# Nanobody mutations against ribosomal protein bS6c

Our target is the small ribosomal subunit protein bS6c from Florideophyceae.

The target sequence: MFLNTYEIVYILRPNTTEKVNLEIVSEYKNLIKKNGGYDICVQHRGRRHLSYNIKQYYDAIYVQMTFKGNGQMIGMIEKSMKFNEYIIRYLTTRQDKVIEPTITV

The starting nanobody, numbered sequentially along its chain: EVQLVESGGGVVQPGGSLRLSCAASGSNDPVLDRAWYRQAPGKQRELVALISINGSTDSADSVKGRFTISRVNAKDTVYLQMNSLRPEDTALYYCYMDIVRGGRVYDYWGQGTLVTVSS

Here is the predicted structure of the unmutated complex.
């Protein structure tokens, strides 16, 4: 049985420092690793203007993370992100399954 | 170019200790995490211990209390202290580092150092 590919796009308060940004990347990447997830790719998409204000923020720092995992991992990540003071929004999507060999680790 | 060089592997009796070292070179990019993984014959590679960018450590349940990851220099050398070794700890041990370059995370692996625990 193949794991599913998930994408999480999360956005950070615009005043988030690089140190805090990287600590957040490390936190979620390590959560996935510890639970058997793999093929973790993280891409910063940069500072972008918000289509509407969120808590008086006009822009945010976008981070895209994709990985192989399951719904349990998604639940754990989203619960953690909900309580992270630097994350103002997050959106998880499941990508269509890709039928090909997957190289673990 | 990024290079990770492990050392310290060898043959040891059950109950013994070893200390693995991993030197990193070739990058000025920010380092996220350092870790040790292992792969026993016929098994999948598994996470053994990690030390995160903020200094937090964690380890697999199978080695908790016996293995300790540490970092002596901020970005250069990471150690795995392995105590109370068991035959099931026999594996090829890999050090791991990820960095951020141009907004992306890149993973790097060492060549591995063999640890054999035999009676």
């Amino acid at each position: 049985m193949f794991l599913n590919t998930y994408e999480i796009v999360y956005i950070l308060r615009p005043n988030t420092t690089e140190k805090v940004n990287l600590e957040i990347v490390s936190e979620y990447k390590n959560l996935i690793k510890k639970n058997g997830g793999y093929d973790i790719c993280v891409q910063h998409r940069g500072r972008r203007h918000l289509s509407y204000n969120i808590k008086q923020y006009y822009d945010a720092i976008y981070v895209q993370m994709t990985f192989k995992g399951n719904g349990q991992m998604i639940g754990m990540i989203e619960k953690s992100m909900k309580f992270n003071e630097y994350i103002i929004r997050y959106l998880t999507t499941r990508q269509d399954k890709v039928i090909e060999p997957t190289i673990t680790v | 170019e990024v290079q990770l060089v492990e050392s310290g592997g060898g043959v040891v009796q059950p109950g013994g200790s070893l200390r693995l070292s991993c030197a990193a070179s070739g990058s000025n990019d920010p380092v996220l995490d350092r870790a040790w993984y292992r792969q026993a014959p016929g098994k999948q590679r598994e996470l053994v211990a990690l030390i995160s960018i903020n200094g937090s450590t964690d380890s697999a349940d199978s080695v908790k209390g016996r293995f300790t990851i540490s970092r002596v220099n901020a970005k250069d050398t990471v150690y795995l202290q392995m105590n109370s070794l068991r035959p099931e700890d026999t594996a090829l041990y890999y050090c791991y580092m990820d960095i951020v370059r141009g907004g992306r995370v890149y993973d790097y692996w060492g060549q591995g150092t063999l640890v054999t625990v035999s009676s």

Every structure and binding effect here is computed, and none is measured.

## Serine in place of Asp33

We begin in the binder's CDR1, where Asp33 hydrogen-bonds to the target's Ser26 and Asn30. With serine, the model expects binding to rise, and this design becomes the incumbent.

Ser33 bonds to the target's Lys33 instead. The binder's Pro30 gains contact with target Leu22, and its Leu32 a backbone bond to Ser26, while its Tyr96 and Gly103 each lose a hydrogen bond. Perhaps a smaller, neutral residue lets the loop settle against the target's helix.

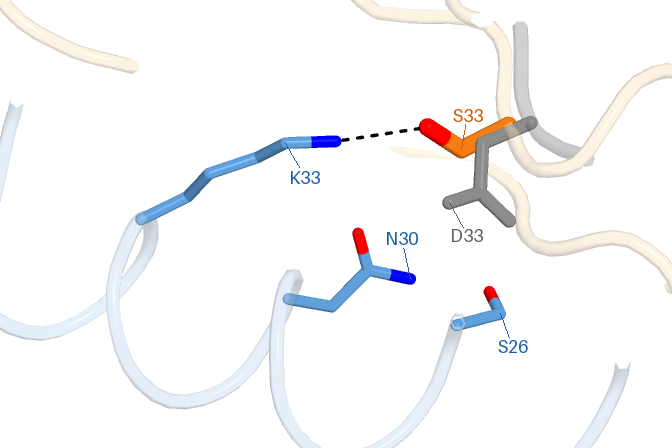
Serine in place of Asp33 near Ser26, Asn30 and Lys33, with the old side chain gray, the new one orange and target residues blue. Throughout, dashed lines are the polar contacts of just the one model drawn; a bond that most other predictions lack is treated as absent in the text.

## Alanine in place of Ser52

In CDR2, Ser52 only grazes the target's Ser26 and Asn30. The alanine variant's engagement likely remains steady, so we keep the incumbent. Alanine brushes the same residues, suggesting that the hydroxyl contributes little.

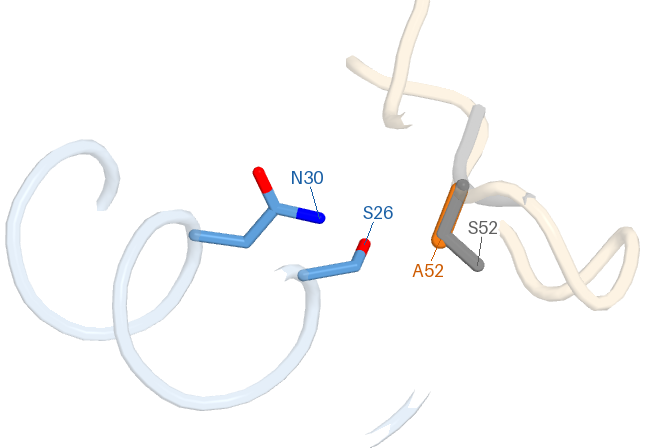
Alanine in place of Ser52, beside the target's Ser26 and Asn30.

## Leucine in place of Val105

Over in CDR3, Val105 rests against the target's Lys29 and Val42 and pairs backbones with Val42. The predicted outcome for leucine, relative to the incumbent, is a large loss. The model cannot place this binder reliably. Leucine's longer, forked side chain may crowd the spot where the backbones meet.

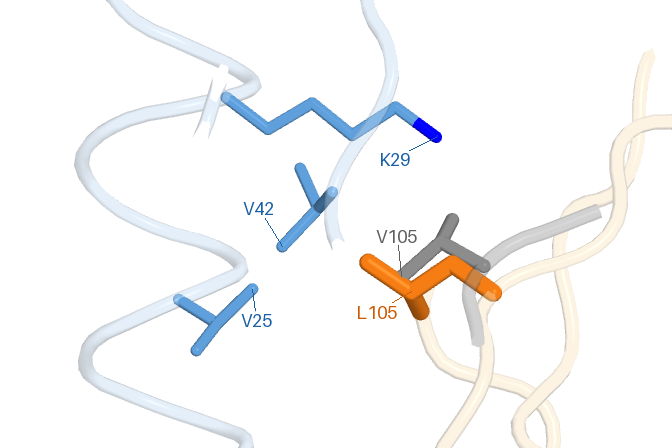
Leucine in place of Val105, with the target's Val25, Lys29 and Val42.

## Asparagine in place of Ile53, glutamine in place of Tyr96

Ile53, in CDR2, touches the target's Leu22 and Glu23. Tyr96, in CDR3, hydrogen-bonds to its Lys29 and leans on its Lys33. Against the incumbent, this pair likely loses on binding.

Asn53 keeps only Glu23, Gln96 hydrogen-bonds to the target's Lys33, and the binder's Asp98 adds contact with Lys29. Both mutations give up nonpolar surface, a plausible cost that we cannot divide between them.

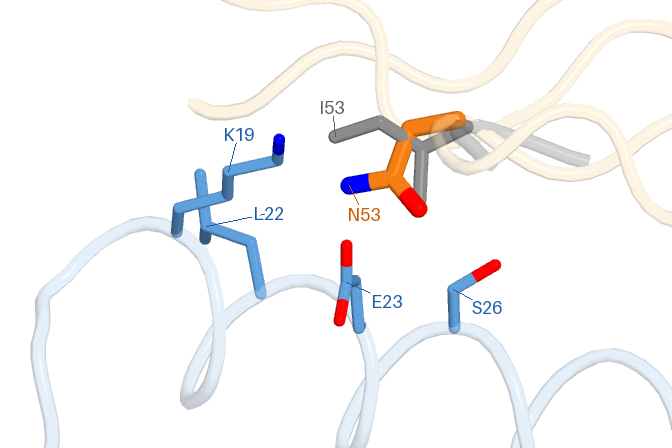
Asparagine in place of Ile53, near the target's Lys19, Leu22, Glu23 and Ser26.

## Tyrosine in place of Leu32

Leu32, in CDR1, lies against the target's Leu22 and Ser26, with a backbone bond to the latter. For tyrosine, the model expects binding to hold, and the incumbent stays.

The ring meets the target's Val25, Ser26 and Lys29 and hydrogen-bonds to His44, but binder positions 32 and 53 both let go of Leu22. It looks like an even trade.

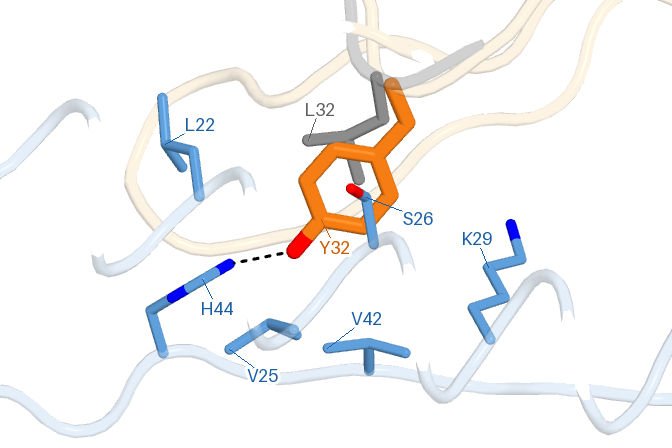
Tyrosine in place of Leu32, among the target's Leu22, Val25, Ser26, Lys29 and His44.

## Lysine in place of Ser33, valine in place of Gly103

The binder's Ser33 bonds to the target's Lys33, while Gly103, in CDR3, pairs backbones with His44. This variant's engagement likely fades sharply. No dependable complex emerges. Lysine might repel the target's lysine, or valine might strain the loop; we cannot tell which.

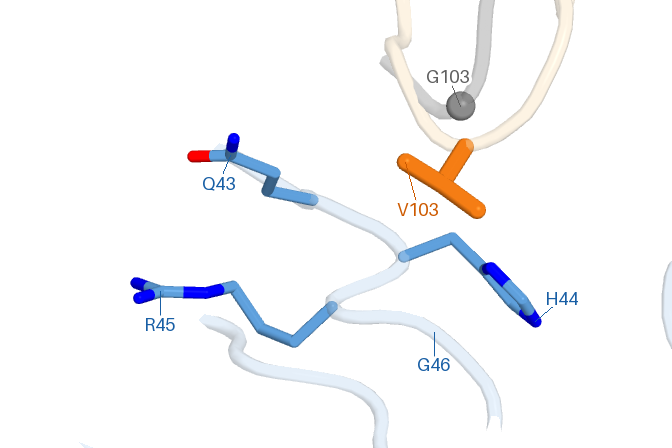
Valine in place of Gly103 near the target's Gln43 and His44, with the variant laid onto the earlier design's pose.

## Glutamine in place of Asp98

Asp98, in CDR3, forms salt bridges with the target's Lys29 and Lys33. The predicted result for glutamine is a heavy loss, with the binder's position left uncertain. Glutamine can hydrogen-bond but carries no charge, so we infer that an acid between these lysines is an anchor.

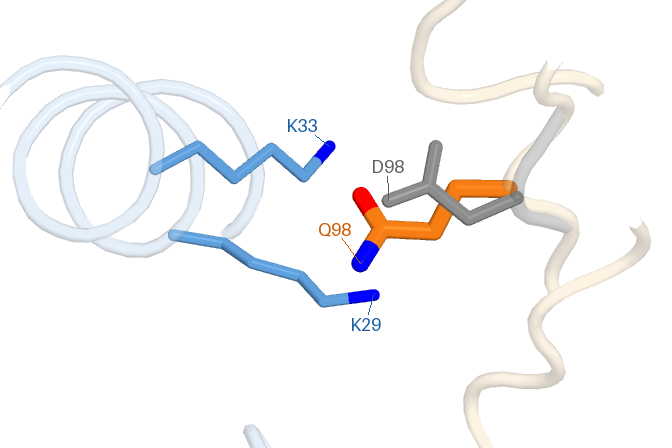
Glutamine in place of Asp98 by the target's Lys29 and Lys33, superimposed on the earlier design's pose.

## Tyrosine in place of Ser33, phenylalanine in place of Leu50

Here the binder's Ser33, partner to the target's Lys33, changes along with CDR2's Leu50, which touches the target's Asn30 and Lys34. Against the incumbent, this design likely loses badly. The model finds no convincing arrangement. Either ring, or both together, may be too bulky against the helix.

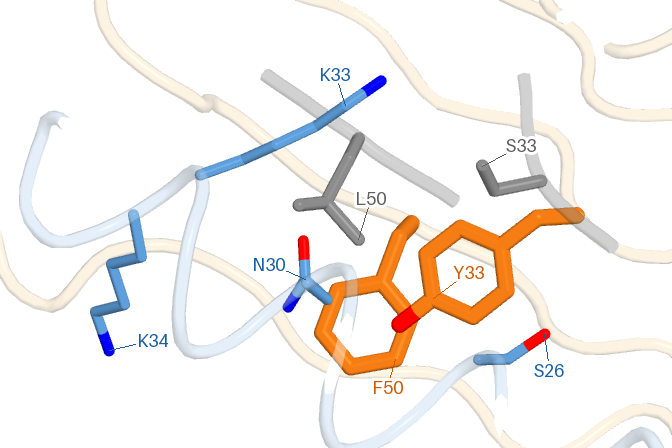
Tyrosine in place of Ser33 and phenylalanine in place of Leu50, facing the target's Ser26, Asn30, Lys33 and Lys34.

## Leucine in place of Asn54

Asn54, in CDR2, sits against the target's Glu23. With leucine, the model expects binding to fall steeply, and it cannot settle on a complex. A purely nonpolar side chain may be a poor neighbor for that acid, though one contact hardly explains so large a drop.

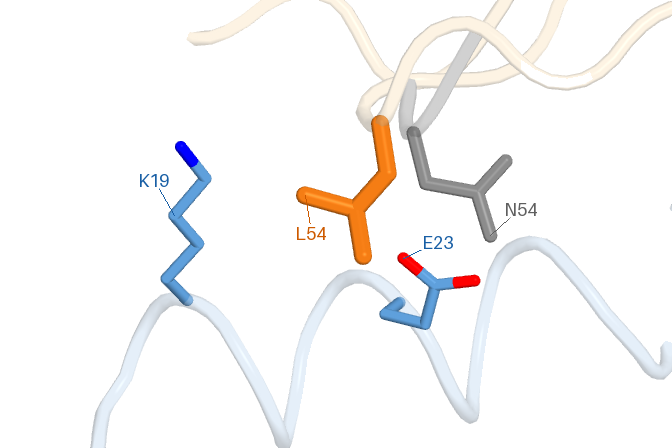
Leucine in place of Asn54, near the target's Lys19 and Glu23.

## Arginine in place of Gly103, isoleucine in place of Asp107

Both positions are in CDR3: Gly103 makes its backbone bond to the target's His44, and Asp107 a salt bridge to Lys29. Engagement likely weakens greatly, and no trustworthy placement remains. Adding a positive charge while removing a negative one probably suits this lysine-rich surface poorly, but the two effects are entangled.

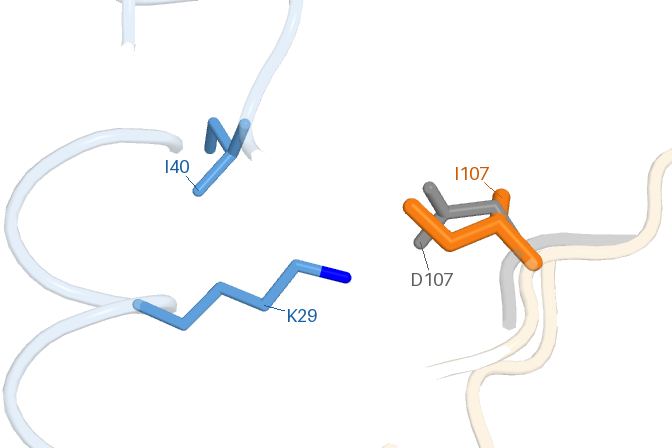
Isoleucine in place of Asp107 near the target's Lys29 and Ile40, overlaid on the earlier design's pose.

## Tyrosine in place of Ser52

We return to the binder's Ser52 and its faint contact with the target's Ser26 and Asn30. The predicted outcome for tyrosine is a large loss, without a credible docking. Since alanine is tolerated, size is the likely problem. A residue can touch very little and still have no room to grow.

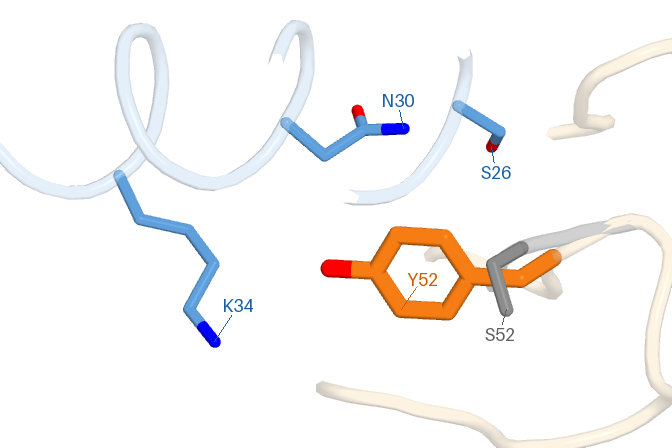
Tyrosine in place of Ser52, with the target's Ser26, Asn30 and Lys34.

## Lysine in place of Asn54

Again we take the binder's Asn54, next to the target's Glu23. Lysine likely ties with the incumbent on binding, and is not kept. It touches Glu23 without forming a salt bridge. Set beside leucine, this suggests that the position needs polarity more than a particular charge.

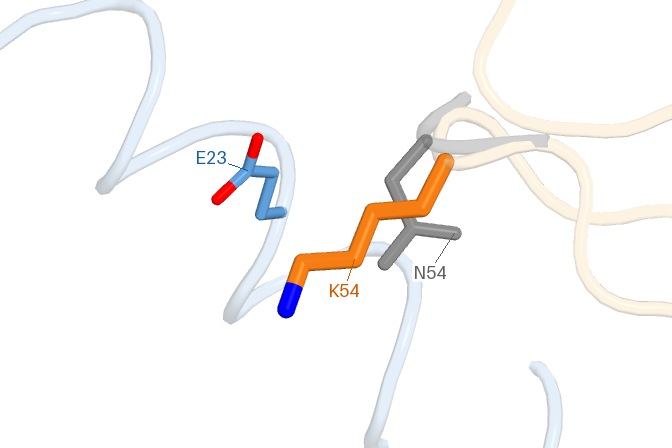
Lysine in place of Asn54, beside the target's Glu23.

## Proline in place of Gly103

The binder's Gly103 holds the target's His44 through the backbone. For proline, the model expects binding to stay level, leaving the incumbent unchanged. The bond survives, presumably through the carbonyl, since proline has no amide hydrogen. So glycine itself appears dispensable here.

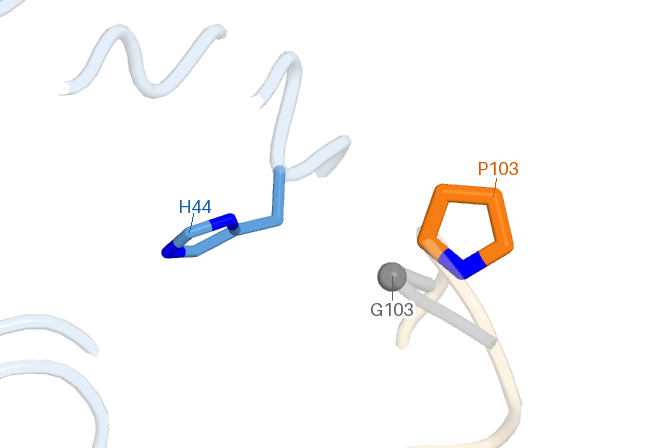
Proline in place of Gly103, beside the target's His44.

## Aspartate in place of Ser33, threonine in place of Val100

The binder's Ser33 bonds to the target's Lys33, and Val100, in CDR3, touches Leu22. This variant's engagement likely fades.

Thr100 keeps the Leu22 contact. Asp33 regains the target's Ser26 and Asn30 and even forms a salt bridge with its Lys33, to which the binder's Tyr96 also bonds again. But the backbone bond from Leu32 to target Ser26 disappears. That fits the earlier preference for serine, although threonine may share the cost.

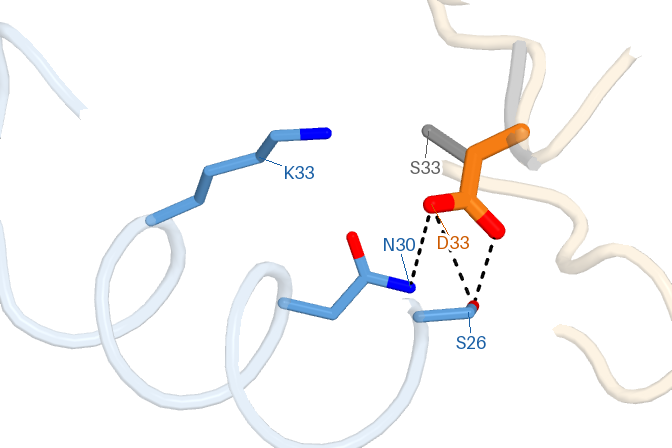
Aspartate in place of Ser33, with the target's Ser26, Asn30 and Lys33.

## Tryptophan in place of Asp58, aspartate in place of Val105

Asp58, in CDR2, lies against the target's Lys34 and forms a salt bridge with it. Val105 touches Lys29 and pairs backbones with Val42. The predicted outcome is a gain, and both mutations pass into the new incumbent.

Trp58 gives up the salt bridge but still rests on Lys34. Asp105 keeps valine's contacts, adding a salt bridge to Lys29 and a hydrogen bond to His44. Meanwhile the binder's Tyr96 and Asp107 lose their bonds to Lys29. A compact acid seems to suit a spot where leucine does not, but neither mutation is tested alone.

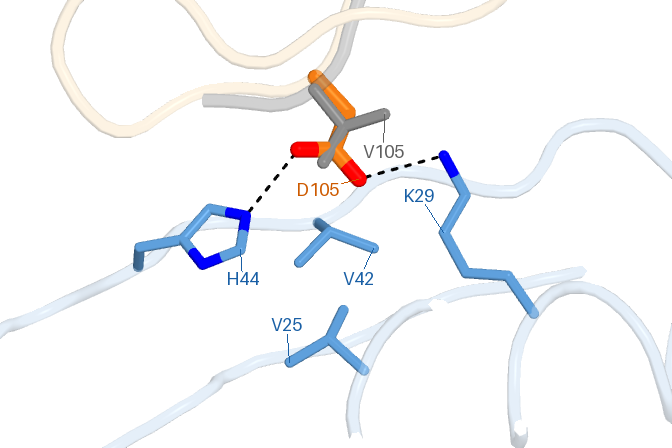
Aspartate in place of Val105, among the target's Val25, Lys29, Val42 and His44.

## Lysine in place of Leu32, glycine in place of Asp107

The binder's Leu32 contacts the target's Leu22 and Ser26, while Asp107 now only skims Lys29. Against the new incumbent, this design likely loses by a wide margin. Its placement is unreliable. Lysine may bring unwelcome charge to a largely nonpolar patch, and glycine may loosen CDR3.

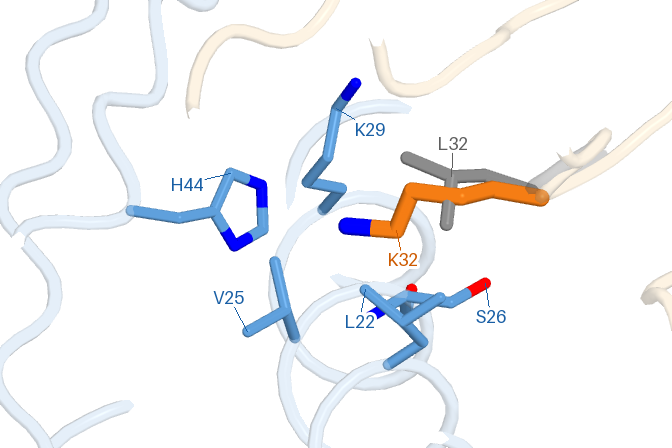
Lysine in place of Leu32 near the target's Leu22, Ser26 and Lys29, laid onto the earlier design's pose.

## Phenylalanine in place of Asp98, glycine in place of Arg104

In CDR3, Asp98 bridges the target's Lys29 and Lys33, and Arg104 lies along Gln43. The model expects binding to plunge and offers no firm complex. As with glutamine, losing the acid at 98 could be enough, so we learn little about Arg104.

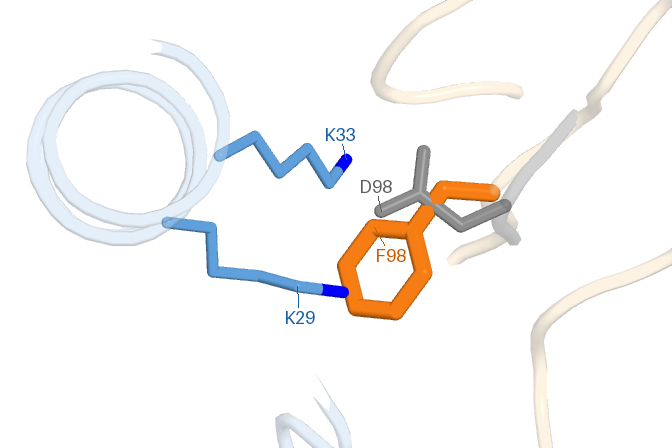
Phenylalanine in place of Asp98 by the target's Lys29 and Lys33, superimposed on the earlier design's pose.

## Valine in place of Asp105, glutamine in place of Asp107

The binder's Asp105 engages the target's Lys29, Val42 and His44, with Asp107 at the fringe of Lys29. Engagement likely fades drastically, and the model cannot seat the binder with confidence. Valine serves in earlier designs where Asp107 supplies the salt bridge, so Lys29 may need an acid at one of these two positions.

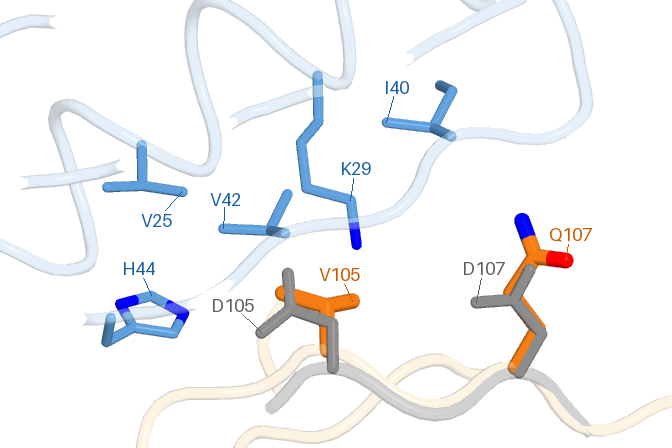
Valine in place of Asp105 and glutamine in place of Asp107 near the target's Lys29, Val42 and His44, overlaid on the earlier design's pose.

## What this target wants

The best design carries serine in place of Asp33, tryptophan in place of Asp58 and aspartate in place of Val105. It is predicted to bind far better than the start, with a confidently modelled interface.

Its sequence: EVQLVESGGGVVQPGGSLRLSCAASGSNDPVLSRAWYRQAPGKQRELVALISINGSTWSADSVKGRFTISRVNAKDTVYLQMNSLRPEDTALYYCYMDIVRGGRDYDYWGQGTLVTVSS

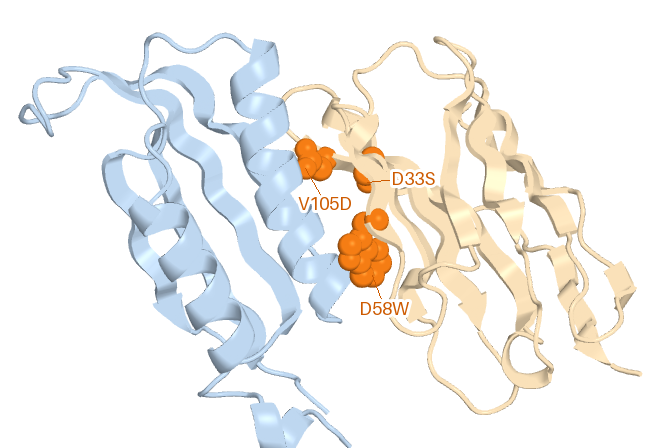
The whole final complex, with the target pale blue, the binder pale orange and side chains that differ from the start as orange spheres.

The predictions favor an acidic CDR3 facing the target's lysines: Asp98 between Lys29 and Lys33, and Asp105 reaching Lys29 and His44. Binder positions 103 and 105 pair backbones with the target's His44 and Val42, with glycine or proline acceptable at 103.

Along the target's helix, they favor leucine or tyrosine at binder position 32, serine at 33, a small residue at 52 and a polar one at 54. The binder's Pro30, Leu47, Leu50, Ile53, Trp58 and Tyr96 supply packing from target Leu22 to Lys34.

They argue against neutralizing Asp98, tyrosine at 52, and leucine at 54 or 105. Added positive charge near the target's lysines, extra bulk at 33 or 50, and removal of Asp107 also look risky, though that evidence comes only from paired mutations.